Interviewer: The target is a site-specific integrase from Actinomycetes, or possibly one domain of it. Enzymes of this kind join DNA at defined sequences.
Target sequence: MQLFFTDQRKVWRVSQVAGLSQAELSALFTRRLVPSGTPILLDEAMRPVEPVSSWFRSLALERKDAKTMRSYAYSVLMLLHFLLARERDLQSVTETDLREFRLWRQDEAEEVVGDAAWDRDWAAIESLTGI
The starting binder is a minibinder of 84 residues.
Starting design: MKFIKVSKEELKKMLKVLIKYSNLLVYLIFDKKNNGFILRLESTKTGKVIVFFISLDGSKFKVYDKDGEVYFENAEELKEYLKK

This is the structural model for those sequences.
Amino acid sequence: MQLFFTDQRKVWRVSQVAGLSQAELSALFTRRLVPSGTPILLDEAMRPVEPVSSWFRSLALERKDAKTMRSYAYSVLMLLHFLLARERDLQSVTETDLREFRLWRQDEAEEVVGDAAWDRDWAAIESLTGI
Amino acid sequence: MKFIKVSKEELKKMLKVLIKYSNLLVYLIFDKKNNGFILRLESTKTGKVIVFFISLDGSKFKVYDKDGEVYFENAEELKEYLKK
């Protein structure tokens, strides 16, 4: 899995690659570009990872700021790595899984986090899962 | 990842097909690892998602939907695909 973030400033480079006129560039992108810093998670086959990708779209449409979306995206990516290593998927995640993730995140991970960083992780996880 | 070679002229035609469709959200990403751009297109009407990859030199092109890799030889095939 790989996490990407959108960047509206790259529009001019697409025009250069494809040889689009300014009118064509405007018609393709104006009022269609999502905000810069919007996260996208793709698998190794370039498919959107669900349900996470739909949730990122919701965050962008709610106009969450880019710093918050980036933080949420990395928190959820860490959760996905934790679950994958244990052969669990996000759609069947339980409260017990999340308590185990907290213990791992705060005590066992290579880069452990304190309570403030955990509170940010939890905000993202609650937003995604509703638990 | 396997790429399809396209001419710059055919790539331009494919992108021009997209201009005629309303109700699209566009996610623009620079993929530094693969030296190209990812365009994630989402219909606000149907929720359908299509992912394009375009190399920086314009010679490599790929299309994916939720079921995997989709192949188009030319812009007319892309146009027919989008009518679905």
């Amino acid at each position: 899995m790989q996490l990407f973030f959108t960047d509206q400033r790259k529009v001019w480079r697409v025009s250069q690659v494809a040889g689009l006129s300014q009118a064509e560039l405007s018609a393709l992108f104006t009022r269609r570009l999502v905000p810069s810093g919007t996260p996208i998670l793709l698998d190794e086959a370039m498919r959107p990872v669900e349900p996470v990708s739909s949730w990122f779209r919701s965050l962008a449409l709610e106009r969450k700021d880019a710093k918050t979306m980036r933080s949420y995206a990395y928190s959820v990516l860490m959760l996905l790595h934790f679950l994958l290593a244990r052969e669990r998927d996000l759609q069947s995640v339980t409260e017990t899984d999340l308590r185990e993730f907290r213990l791992w995140r705060q005590d066992e991970a290579e880069e452990v986090v304190g309570d403030a960083a955990w509170d940010r992780d939890w905000a993202a996880i609650e937003s995604l899962t509703g638990i | 990842m396997k790429f399809i070679k396209v001419s710059k002229e055919e790539l331009k035609k494919m992108l021009k097909v997209l201009i005629k469709y309303s109700n699209l959200l566009v996610y623009l990403i620079f993929d530094k690892k693969n030296n190209g751009f990812i365009l994630r297109l989402e219909s606000t009407k149907t929720g359908k998602v299509i992912v394009f990859f375009i190399s920086l030199d314009g010679s490599k092109f790929k299309v994916y939907d939720k079921d995997g890799e989709v192949y188009f030889e030319n812009a007319e095939e892309l146009k027919e695909y989008l009518k679905k």
Where on the target does it sit?

Designer: On a mostly greasy surface with charges around it. The target's V11, V14 and A18 lie on a helix, with L28 and F29 on another, and F4, T6 and I40 on strands. The target's K10, R13, E24 and R57 supply the charge. The binder lays its helix 1 and strands 2 and 3 here, and its strand 2 pairs backbone to backbone with the target's R32 and V34.

Interviewer: How firm is the evidence?

Designer: The structures and the outcomes alike are computed by a prediction model; nothing here is measured in a laboratory. Each design is compared with the parent, meaning the best design so far.

Interviewer: Begin with K8→R on the binder.

Designer: K8 is on helix 1 and only grazes the target's Q16, V17 and A18. The substitution ranks level with the parent, which stays. R8 now hydrogen-bonds to the backbone of the target's Q16 and V17 and rests against A18. The positive charge is kept, which may be why little changes.

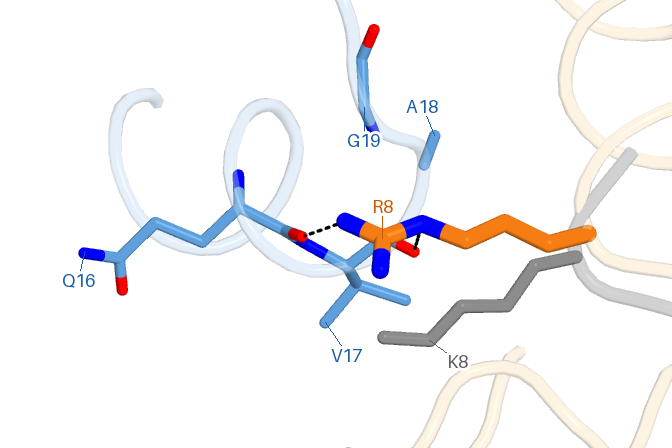
K8→R on the binder, old side chain gray and new one orange, beside the target's Q16, V17, A18 and G19 in blue. Here and below, any dashes link polar atoms that lie close in one sampled model; only those that persist from model to model count as bonds in the text.

Interviewer: Next, I38→Q + Y64→H.

Designer: I38, on strand 3, sits against the target's F4, L42 and M46. Y64, on strand 5, covers the target's A45 and M46. Together the substitutions leave the predicted ranking about where it was, so the parent is kept. Q38 just brushes M46, and H64 holds no lasting contact. Those losses alone would suggest a lower rank, and the contacts don't clearly explain why it holds.

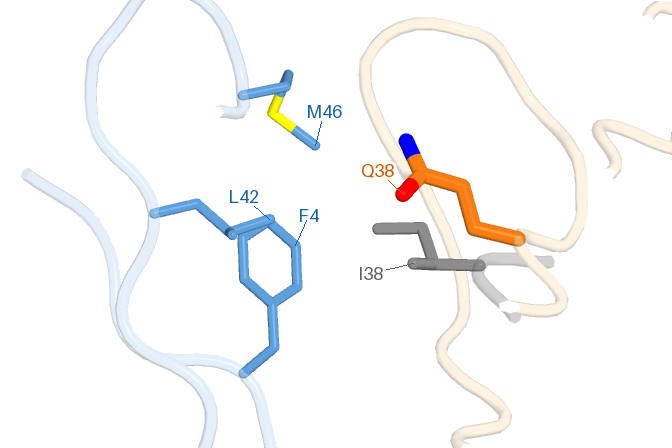
I38→Q on the binder, with the target's F4, L42 and M46.

Interviewer: What about L28→F?

Designer: L28 is on strand 2. It pairs through its backbone with the target's D7, and its side chain packs against K10, V11 and V14. This design performs on a par with the parent in silico and isn't carried forward. F28 keeps all those contacts and adds the target's F29. Both side chains are large and greasy, which probably suits this patch equally well.

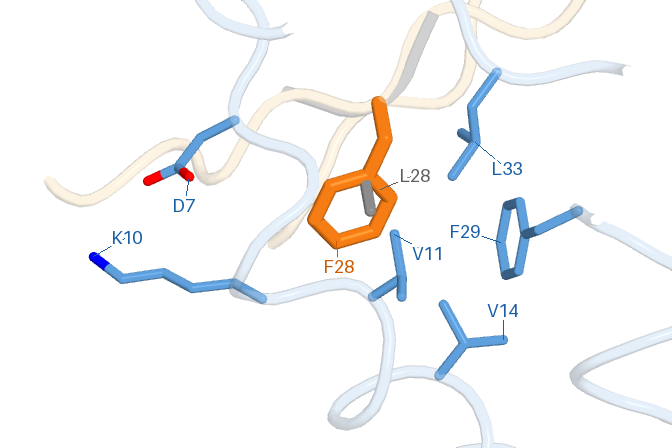
L28→F on the binder, with the target's D7, K10, V11, V14, F29 and L33.

Interviewer: And L39→H?

Designer: L39, on strand 3, lies against the target's F29. The substitution is predicted to impair binding, so the parent stands. The model doesn't place H39 reliably, so its contacts can't be read. A likely reason is that a more polar side chain is a poorer partner for F29 than leucine.

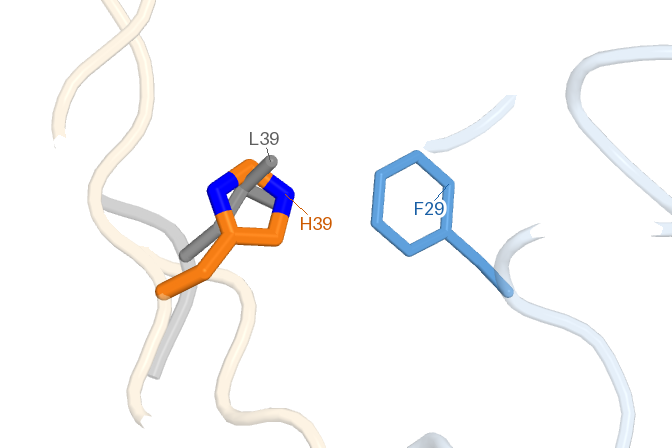
L39→H on the binder, with the target's F29.

Interviewer: Then K66→R, in a loop.

Designer: K66 only skims the target's R47. The design ranks the same as the parent, which remains in place. R66 skims R47 just as lightly. Like charges face each other before and after, so little difference is expected.

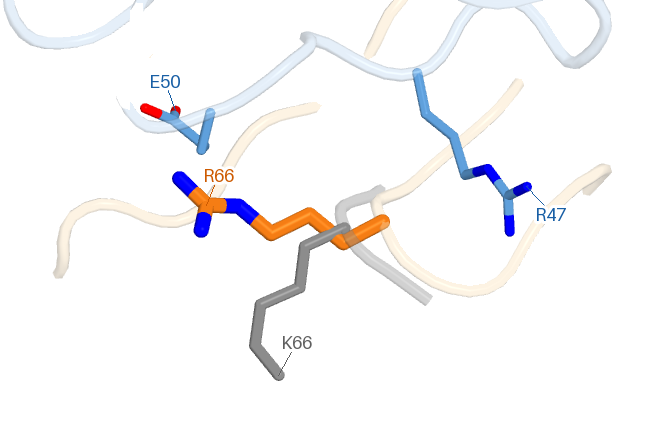
K66→R on the binder, with the target's R47 and E50.

Interviewer: V26→F comes next.

Designer: V26 is in the middle of strand 2. Its side chain meets the target's F29, R32 and L33, while its backbone pairs with R32 and V34. There is no real change in predicted rank, and the parent is retained. F26 keeps the backbone pairing and touches L28 and R32, but gives up F29 and L33. The bigger ring seems to trade some greasy contacts for others.

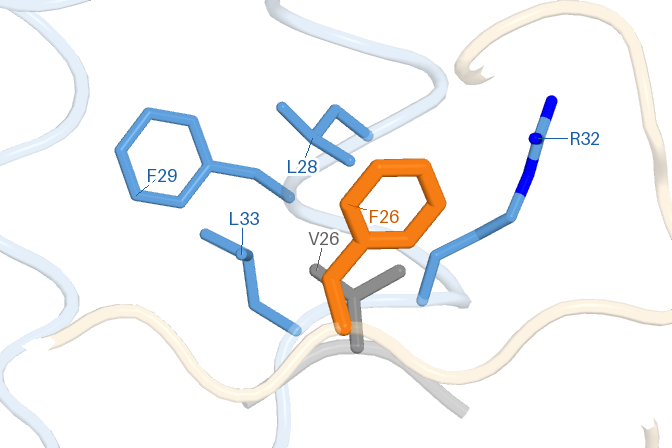
V26→F on the binder, with the target's L28, F29, R32 and L33.

Interviewer: Now L18→Y + Y64→W.

Designer: L18, on helix 1, makes a backbone hydrogen bond to the target's R32. Y64 covers A45 and M46, as before. The pair comes out even with the parent, so neither substitution is kept. Y18 merely grazes R32, and W64 still packs against M46 but not A45. Keeping an aromatic at 64 may help preserve the M46 contact, though the pair can't be separated.

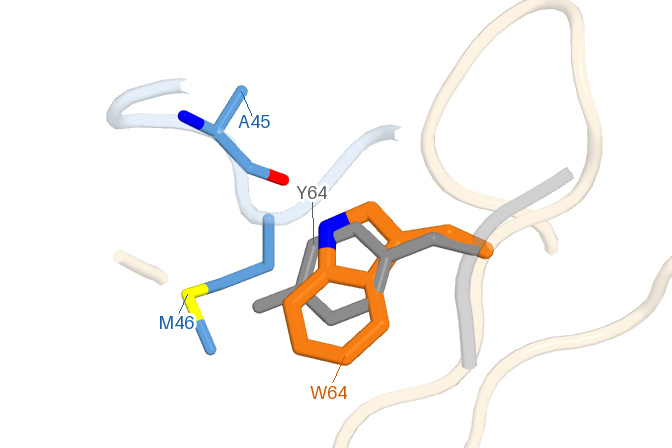
Y64→W on the binder, with the target's A45 and M46.

Interviewer: Y21→I?

Designer: Y21 is in a loop, and its backbone hydrogen-bonds to the target's R32. The design matches the parent in silico and isn't adopted. I21 makes the same backbone bond. Since the side chain isn't what holds R32, changing it probably matters little.

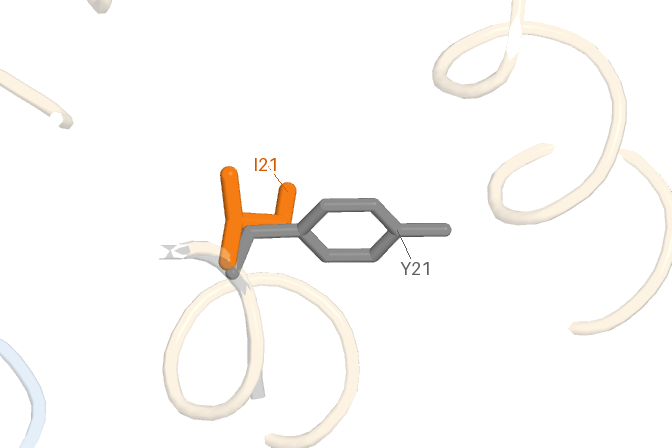
Y21→I on the binder; no target residue is close enough to be drawn.

Interviewer: Consider M1→G + V26→I.

Designer: M1, at the start of the chain, packs against the target's M46. V26 has the strand 2 contacts already described. This design ranks better and becomes the new parent. G1 has no lasting contact, while I26 keeps everything V26 touched and adds the target's L28. The slightly larger greasy side chain may be what helps, but the two substitutions were never separated.

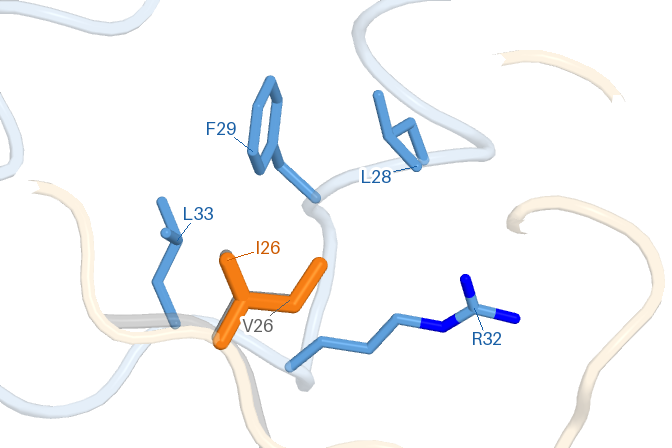
V26→I on the binder, with the target's L28, F29, R32 and L33.

Interviewer: On that parent, E42→Q.

Designer: E42, on strand 3, forms a salt bridge with the target's R57. Removing the charge leaves the predicted rank essentially unchanged, and the parent stays. Q42 only brushes R57. The salt bridge is gone, yet a neutral polar side chain seems to be tolerated here.

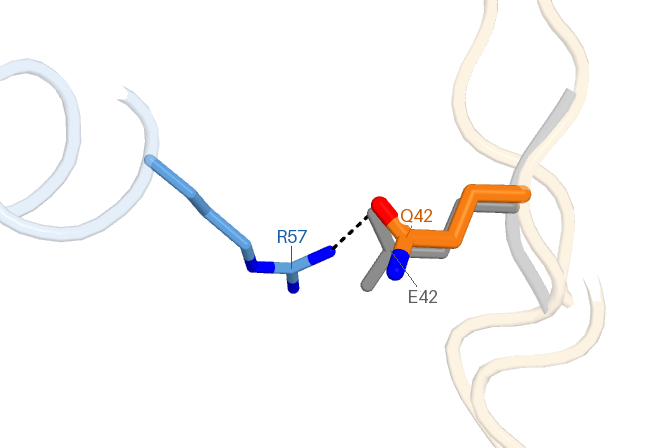
E42→Q on the binder, with the target's R57.

Interviewer: F30→H + D57→P?

Designer: F30, on strand 2, packs against the target's K10. D57, in a loop, lightly touches V17. The result is a tie with the parent, which is kept. H30 still packs against K10, and P57 has no lasting contact. Both side chains at 30 are aromatic rings, which may be why the K10 contact survives.

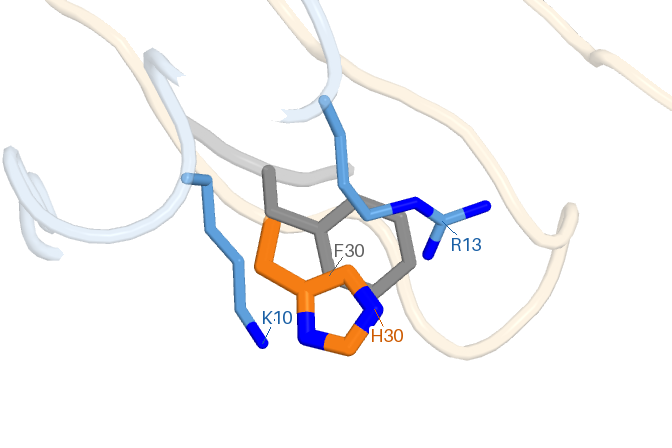
F30→H on the binder, with the target's K10 and R13.

Interviewer: L24→E + K33→N.

Designer: L24, on strand 2, grazes the target's R32, and K33, in a loop, grazes Q2. Together they underperform the parent in silico, so it stays. E24 and N33 touch the same residues just as lightly. A negative charge near R32 might have been expected to help, so the local contacts don't explain the drop. Elsewhere, L18 loses its backbone bond to R32.

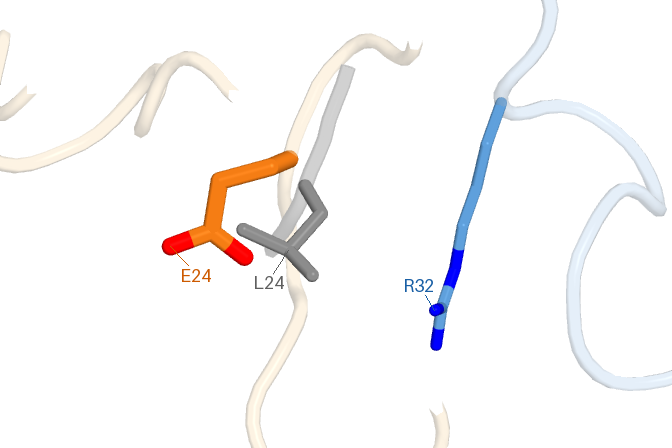
L24→E on the binder, with the target's R32.

Interviewer: Back to 42, this time E42→R.

Designer: E42 is again the salt-bridge partner of the target's R57. This substitution ranks lower, and the parent holds its place. R42 has no lasting contact with the target. Two positive charges repel, which is the likely reason; the neutral glutamine didn't have that problem.

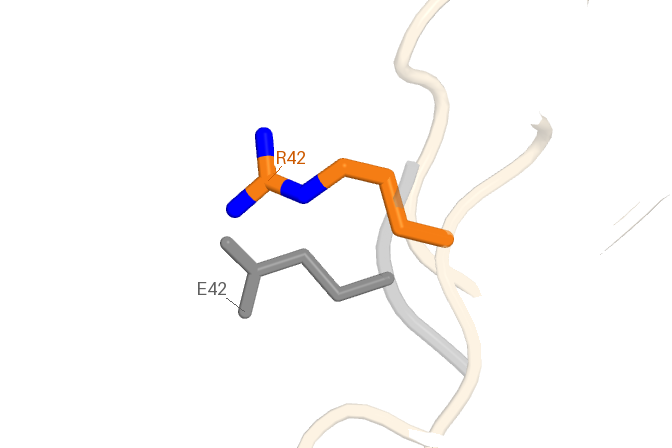
E42→R on the binder, with the old binder laid onto the new pose; no target residue is close enough to be drawn.

Interviewer: L24→F + Y27→N?

Designer: L24 still only grazes the target's R32. Y27, on strand 2, packs against T6, V34 and T38. The pair is predicted to impair binding and is dropped. F24 touches R32 as lightly as before, while N27 meets T6, V34 and I40 but not T38. Losing a large aromatic at 27 is a plausible cause, but this design can't prove it.

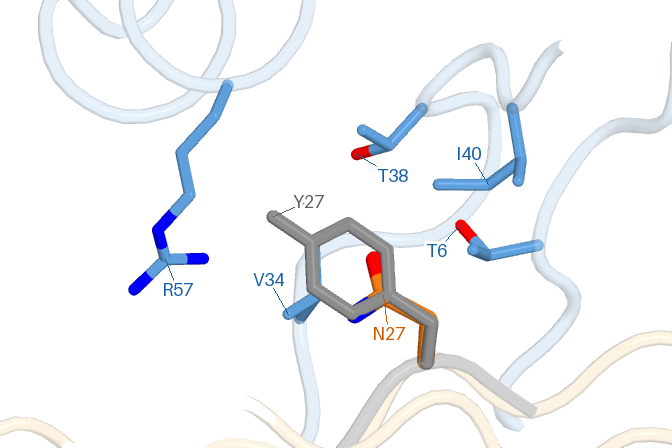
Y27→N on the binder, with the target's T6, V34, T38, I40 and R57.

Interviewer: I29→A + N34→R.

Designer: I29, on strand 2, packs against the target's F4, T6 and I40. N34, in a loop, has no lasting contact. This design outperforms the parent by a wide margin in silico and replaces it. A29 only skims F4, F5, T6 and I40, while R34 gains a hydrogen bond to the target's Q2. That new polar contact may contribute, but the gain belongs to the pair.

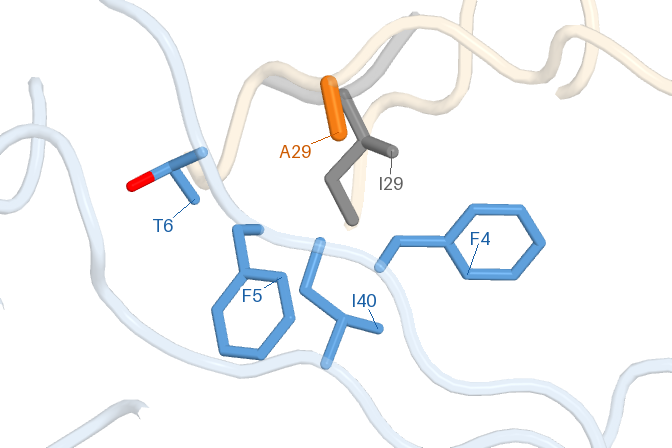
I29→A on the binder, with the target's F4, F5, T6 and I40.

Interviewer: With those two in place, D31→E + K66→M.

Designer: D31, on strand 2, packs against the target's F4, and K66 skims R47. The combination ranks worse, so the parent is unchanged. E31 keeps F4 and adds a hydrogen bond to Q2, and M66 packs against P48. Those look like gains, so the local contacts don't explain the result. Elsewhere, L18 and Y21 lose their backbone bonds to R32.

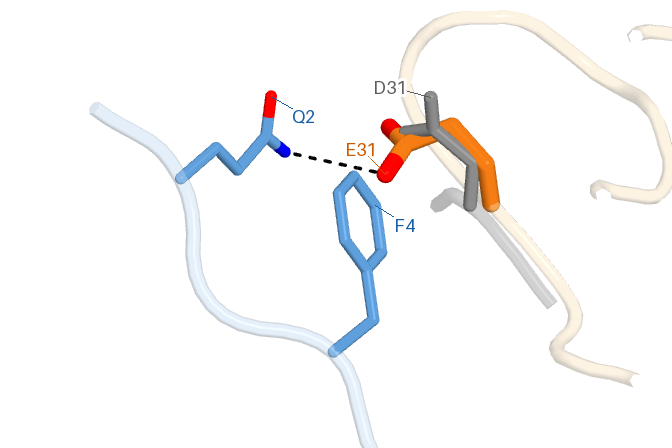
D31→E on the binder, with the target's Q2 and F4.

Interviewer: D65→P?

Designer: D65 is in a loop and lightly touches the target's R47. The substitution is predicted to improve binding, and it becomes the new parent. P65 itself has no lasting contact. Other contacts shift, with some gained and some lost, and they don't give a clear reason for the improvement.

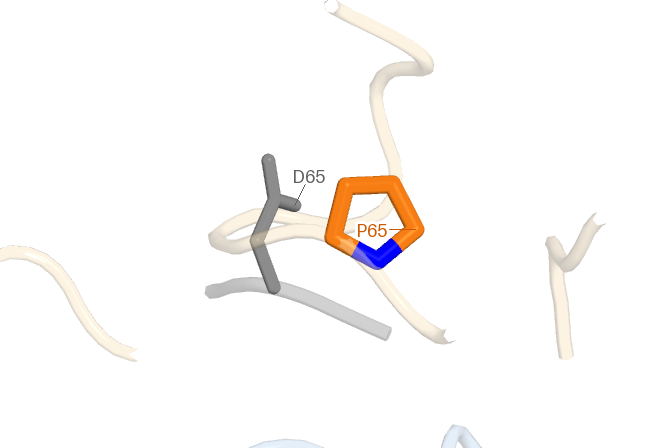
D65→P on the binder; no target residue is close enough to be drawn.

Interviewer: And Y27→V, alone this time?

Designer: In this parent, Y27 packs against the target's T6, V34, T38 and I40. The design ranks far lower, and the parent stays. V27 keeps V34 and I40 but loses T6 and T38. Valine is greasy but much smaller and has no ring, so it probably can't cover the same surface.

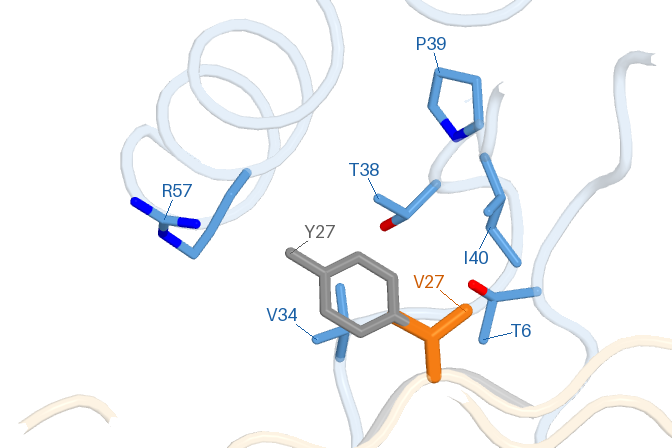
Y27→V on the binder, with the target's T6, V34, T38, P39, I40 and R57.

Interviewer: So which design ends up as the overall best?

Designer: The one carrying M1→G, V26→I, I29→A, N34→R and D65→P. It ranks far higher than the starting design in silico, and its interface is modelled with confidence. Whether it really binds is unknown.
Final design: GKFIKVSKEELKKMLKVLIKYSNLLIYLAFDKKRNGFILRLESTKTGKVIVFFISLDGSKFKVYPKDGEVYFENAEELKEYLKK

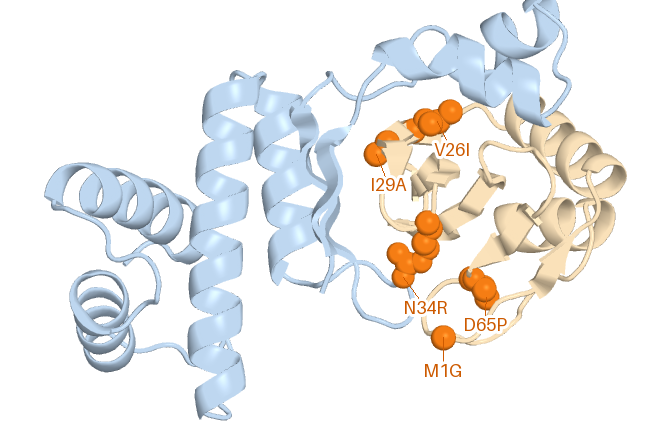
The whole final complex, with the target in pale blue, the binder in pale orange and the side chains that differ from the start as orange spheres.

Interviewer: What does this target want from a binder?

Designer: The predictions favor a greasy strand 2 with a large aromatic at 27. Y27 spans the target's T6, V34, T38 and I40; valine alone costs a lot, and asparagine also ranks lower, though in company. Position 26 suits a greasy side chain over the target's F29 and L33: phenylalanine holds level, and isoleucine is in a design that gains. At 28, leucine and phenylalanine both serve against the target's V11 and V14.

Interviewer: And on strand 3?

Designer: Keep 39 greasy beside the target's F29, since histidine ranks lower. At 42, glutamate pairs with the target's R57 and glutamine is tolerated, but a positive charge is best avoided.

Interviewer: What remains uncertain?

Designer: Arginine at 34 reaches the target's Q2, and alanine at 29 is accepted alongside it, but their separate shares are unknown. Proline at 65 is favored on its own, without a clear contact to explain it. The side chains at 8, 21 and 66 look more forgiving: arginine at 8 or 66 and isoleucine at 21 change little. Finally, a new contact isn't proof of a better design: D31→E + K66→M gains contacts at both positions and still ranks lower.